The target was the SCP domain-containing protein from Clitoria ternatea.

Target sequence: MCYITLAQDSPEEYLDEHNKARAEVGVGPLKWNETIAAYALKYAKLMVEKNCDVAPSRGPYGESQALGVEMSGADAVTLWLSEKPNYELKSNKCVFGECSHYTQMVWRNSTDLGCASLKCPTVGVFIICNYSPPGNIKGETPY

Starting nanobody (VHH), numbered sequentially along the chain: DVQLQASGGGSVQAGGSLRLSCVASQNIFSFPVIGWYRQVPGSQRERVALIISTDLTYAGSVEGRFTISRDNAKNSIYLQMNNLKPEDSAVYYCRALGSDSYWGQGTQVTVSS

All structures and binding outcomes here were computed, and none was measured experimentally.

Looking at R95N in the binder, the predicted binding verdict was strongly unfavorable against the starting design, which served as the reference. R95, in CDR3, had formed a salt bridge with the target's D75, and with asparagine the binder could no longer be placed confidently. Asparagine is shorter and uncharged, so it probably lacked both the reach and the attraction needed to hold that aspartate.

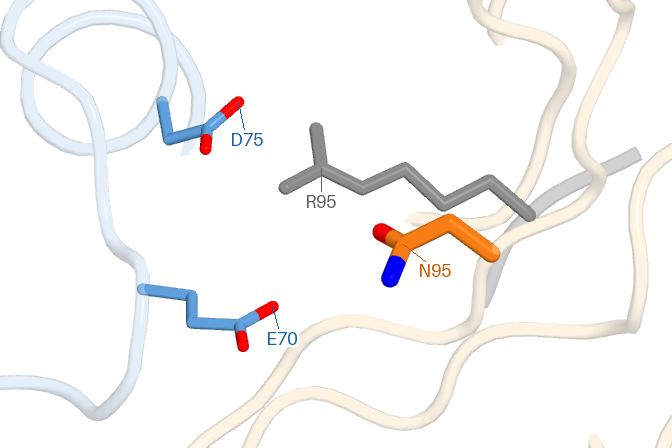
R95N is shown with target E70 and D75, with the old side chain gray, the new one orange and the target's residues blue. Each close-up shows one of several predicted models, with close polar atoms joined by dashes; the discussion ignores those that don't recur across predictions.

The summary for P32S was a large predicted setback. The binder's P32, in CDR1, had rested against target L79, whereas the serine variant had no dependable binding arrangement. Proline offers a nonpolar ring and restricts the backbone, so a small polar replacement may have cost both a hydrophobic contact and the shape of the loop.

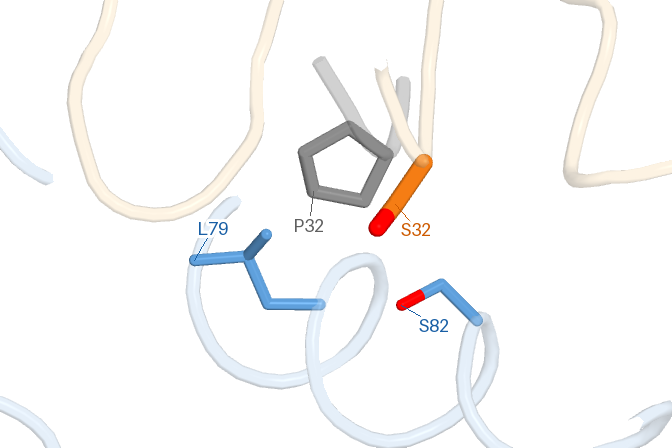
P32S is shown with target L79 and S82.

Seemingly, the variant combining I52G and R95V had far lower predicted affinity than the reference. The binder's I52, in CDR2, had nestled against target T78, L81 and S82, while its R95 paired with target D75. Glycine removed the first side chain and valine removed the charge of the second, and no reliable complex emerged. Either loss could have been damaging, but their shares could not be separated.

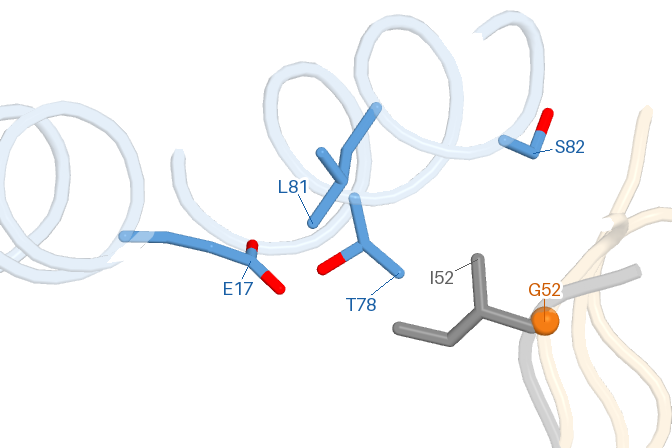
I52G is shown with target E17, T78, L81 and S82, with the variant laid onto the earlier design's pose.

In the presence of L56P, predicted binding appeared enhanced, and this variant became the reference. Neither leucine nor proline at this CDR2 position made lasting contact with the target, so the contacts did not explain the gain. One possibility is that proline stiffened the loop between the binder's D55 and T57, which had engaged target K84 and K20, respectively, in the starting design.

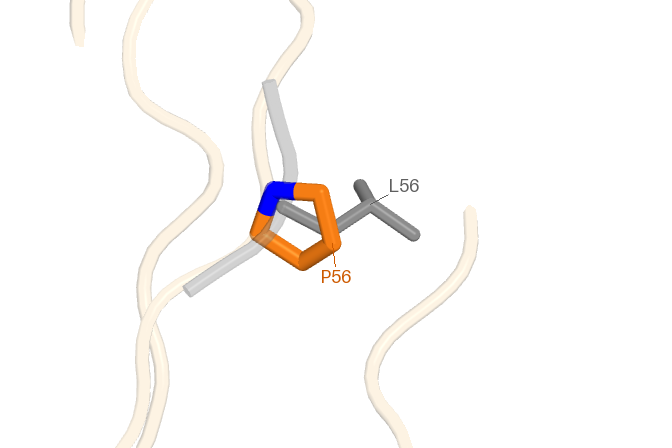
L56P is shown with no target residue close enough to be drawn.

For I52T, the computed verdict was unfavorable, and isoleucine stayed. Where the binder's I52 had fitted against target T78, L81 and S82, threonine only grazed T78. Hydrogen bonds appeared from binder Y37 to target D75 and from binder R95 to the backbone of target E70, while the one from binder T57 to target K20 disappeared. The new bonds apparently did not make up for the losses, suggesting that this helical patch suited a larger, nonpolar side chain.

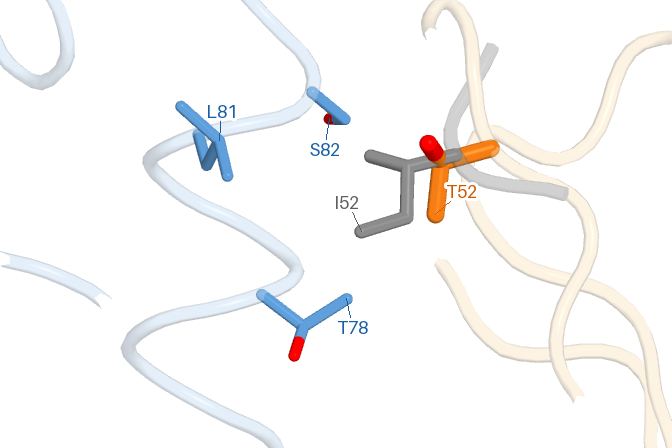
I52T is shown with target T78, L81 and S82.

In summary, S53D was a major predicted setback. The binder's S53, in CDR2, had hydrogen-bonded to the backbone of target S82 and sat against target P85. With aspartate, the binder's placement became uncertain. Aspartate is bulkier, is costly to shield from water and ordinarily cannot donate a hydrogen bond from its side chain, any of which might have mattered so close to the target's backbone.

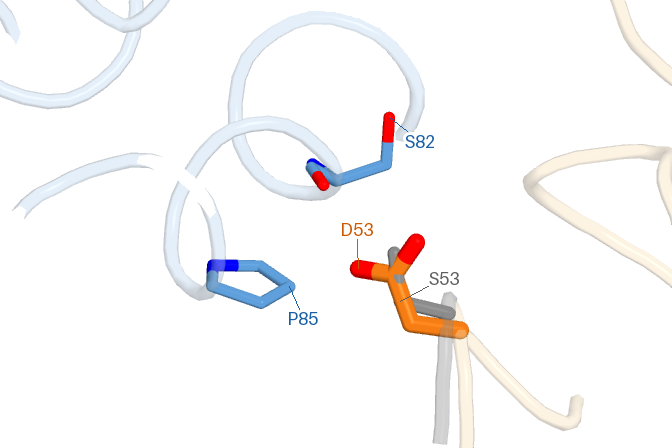
S53D is shown with target S82 and P85.

With S53N and Y58E together, modelled affinity seemed far lower than that of the reference. Asparagine kept the hydrogen bond to the backbone of target S82 and the contact with P85. Farther along CDR2, Y58 had only brushed target K20, and glutamate found no stable partner. Elsewhere, the binder's P32, I52 and T57 lost their contacts with target L79, L81 and K20, respectively. Preserving a local hydrogen bond had not preserved the wider fit, although neither substitution could be singled out.

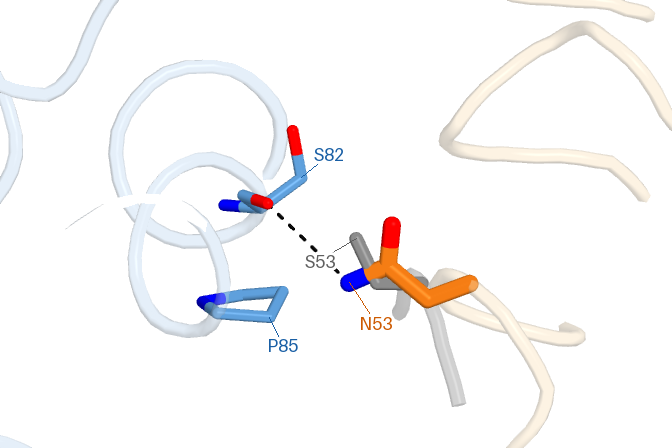
S53N is shown with target S82 and P85.

In the presence of Y58V and R95H, predicted binding appeared greatly diminished. The reference had a glancing contact from binder Y58 to target K20 and the salt bridge from binder R95 to target D75, but the variant gave no trustworthy complex. Histidine is shorter than arginine and mostly uncharged at neutral pH, so it was probably a poor partner for the aspartate. That reading agreed with R95N, without excluding a cost from Y58V.

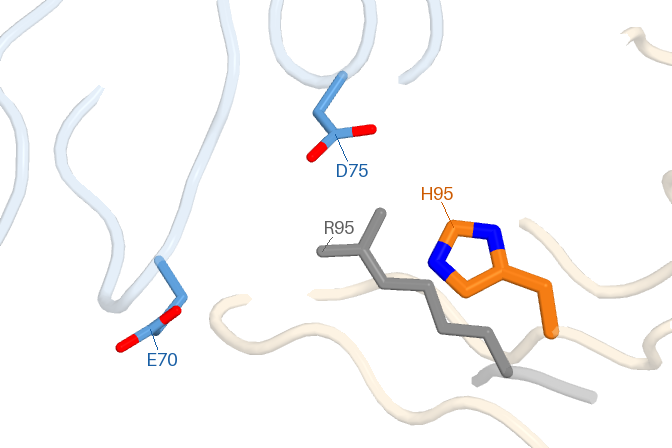
R95H is shown with target E70 and D75.

Looking at I34T together with T54I, the predicted verdict was unfavorable. Neither position 34 in CDR1 nor position 54 in CDR2 touched the target consistently, before or after substitution. Even so, the hydrogen bond from binder S53 to the backbone of target S82 was lost. An indirect shift in the loop was plausible, though which substitution caused it was unclear.

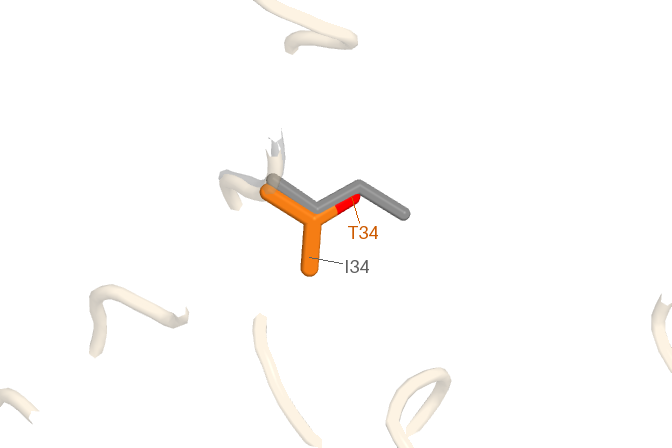
I34T is shown with no target residue near enough to be drawn.

The summary for V33Q with L97I was a large predicted setback. The binder's V33, in CDR1, had lain against target T78, and its L97, in CDR3, against target D75 and L79. The variant could not be positioned with confidence. Glutamine added length and polarity at a compact contact, while isoleucine moved a branch closer to the backbone, and either might have spoiled the fit against the helix.

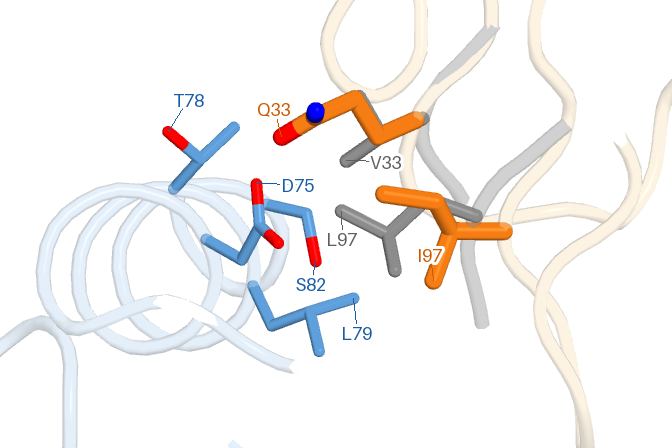
V33Q and L97I are shown with target D75, T78, L79 and S82, with the variant overlaid on the earlier design's pose.

Seemingly, L97G left predicted affinity far below that of the reference, which still carried only L56P. Glycine removed the side chain that had covered target D75 and L79, and no convincing binding arrangement remained. This single substitution pointed to L97 as important in its own right, probably for its nonpolar bulk, although glycine may also have loosened CDR3.

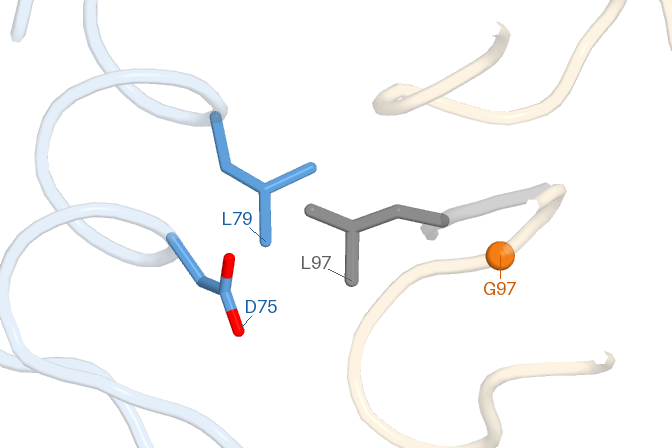
L97G is shown with target D75 and L79, with the variant overlaid on the earlier design's pose.

In the presence of T57D, modelled binding appeared enhanced, and the substitution joined L56P in the reference. At this CDR2 position, a hydrogen bond to target K20 became a salt bridge. There were apparent costs, since the new aspartate lay near the similarly charged target E17, and binder S53 lost its hydrogen bond to the backbone of target S82. Attraction to the lysine presumably outweighed both.

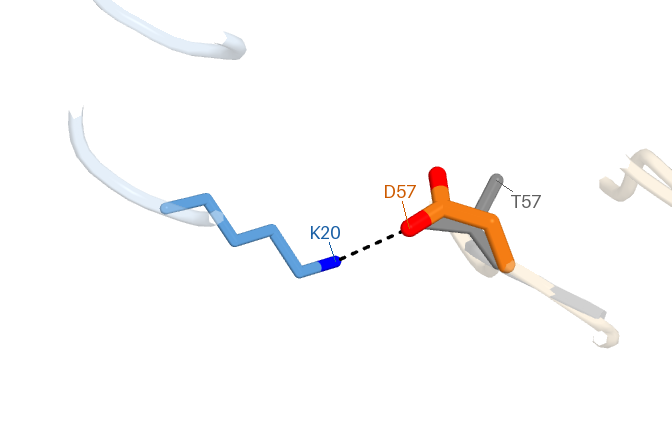
T57D is shown with target K20.

For T54I alone, the predicted verdict was strongly unfavorable. Neither threonine nor isoleucine at binder position 54 held a persistent contact with the target, so the contacts left the decline unexplained. Replacing a hydroxyl with a larger hydrophobic group may have disturbed the conformation or solvation of CDR2. The reference kept threonine.

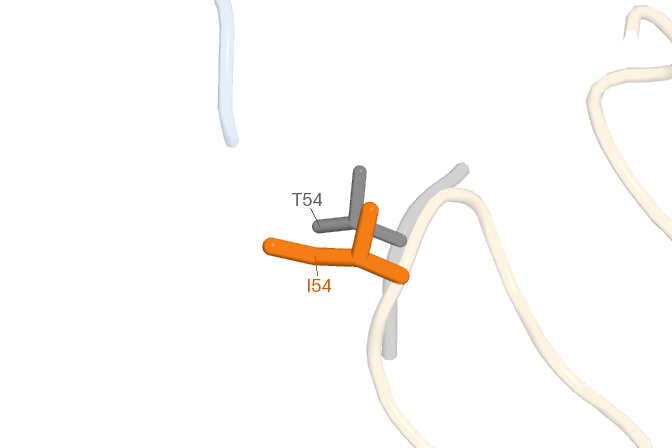
T54I is shown with no target residue close enough to be drawn.

In summary, I34T with S53G was a predicted improvement, and both substitutions entered the reference. Binder S53 had pressed against target S82 and P85, which glycine only skimmed, while position 34 still had no regular target contact. Meanwhile, binder T54 settled against target P85, and binder D55 regained the salt bridge with target K84 seen in the starting design. Glycine may have let the loop seat its neighbors better, consistent with the poor showing of variants carrying the larger aspartate or asparagine there. Neither substitution was tried alone, however, so the credit belonged to the pair.

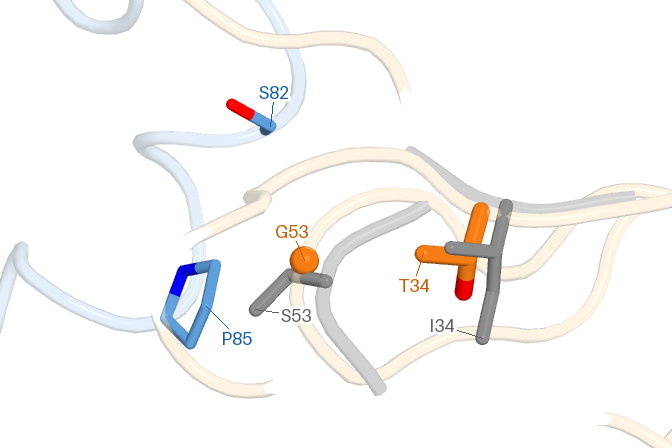
S53G and I34T are shown with target S82 and P85.

With R95D, computed affinity seemed far lower than that of the reference, and arginine was retained. The substitution put a negative charge where the binder had formed a salt bridge with target D75, and the variant had no reliable placement. Repulsion from target D75 and nearby E70 was plausible. Yet the neutral asparagine had also fared badly, so losing the long, positive side chain may have been enough.

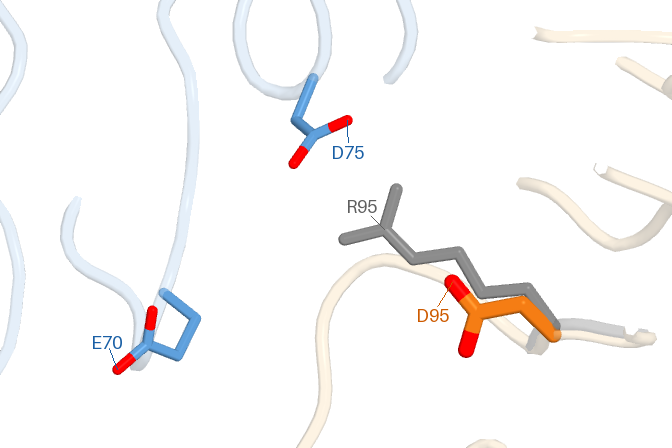
R95D is shown with target E70 and D75, with the variant laid onto the earlier design's pose.

The best design overall carried I34T, S53G, L56P and T57D. Its interface was modelled with confidence, and its predicted binding was far better than that of the starting nanobody.

Final sequence: DVQLQASGGGSVQAGGSLRLSCVASQNIFSFPVTGWYRQVPGSQRERVALIIGTDPDYAGSVEGRFTISRDNAKNSIYLQMNNLKPEDSAVYYCRALGSDSYWGQGTQVTVSS

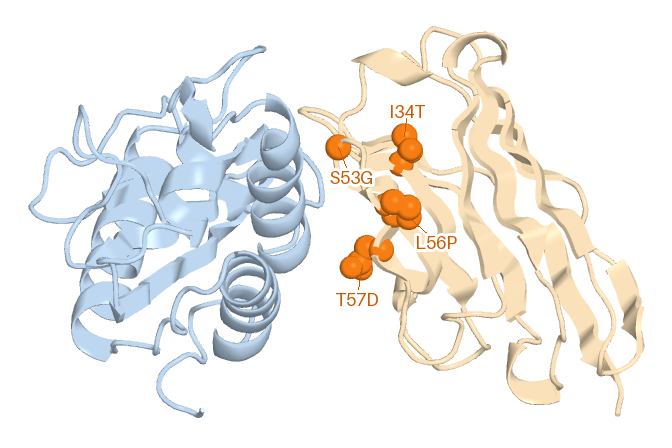
The whole final complex is shown with the target pale blue, the binder pale orange and the side chains that differ from the start as orange spheres.

Against this target, the predictions favored a largely nonpolar contact patch supported by complementary charges. The binder's P32 and L97 met target L79, with L97 also against target D75. Binder V33 met target T78, and binder I52 spanned target T78, L81 and S82. These binder positions appeared to need well-fitting hydrophobic side chains. Around them, the favored design placed positive R47, in the framework, and R95 opposite target E17 and D75, and negative D55 and D57 opposite target K84 and K20. Substitutions supported the choice of R95 and D57, whereas R47 and D55 were never varied.

Within CDR2, the predictions favored proline at 56, threonine at 54 beside target P85, and glycine at 53 when accompanied by threonine at 34 in CDR1. They argued against removing or reversing the charge at binder position 95, putting small or polar residues at 32, 52 or 97, enlarging residue 53, and placing isoleucine at 54.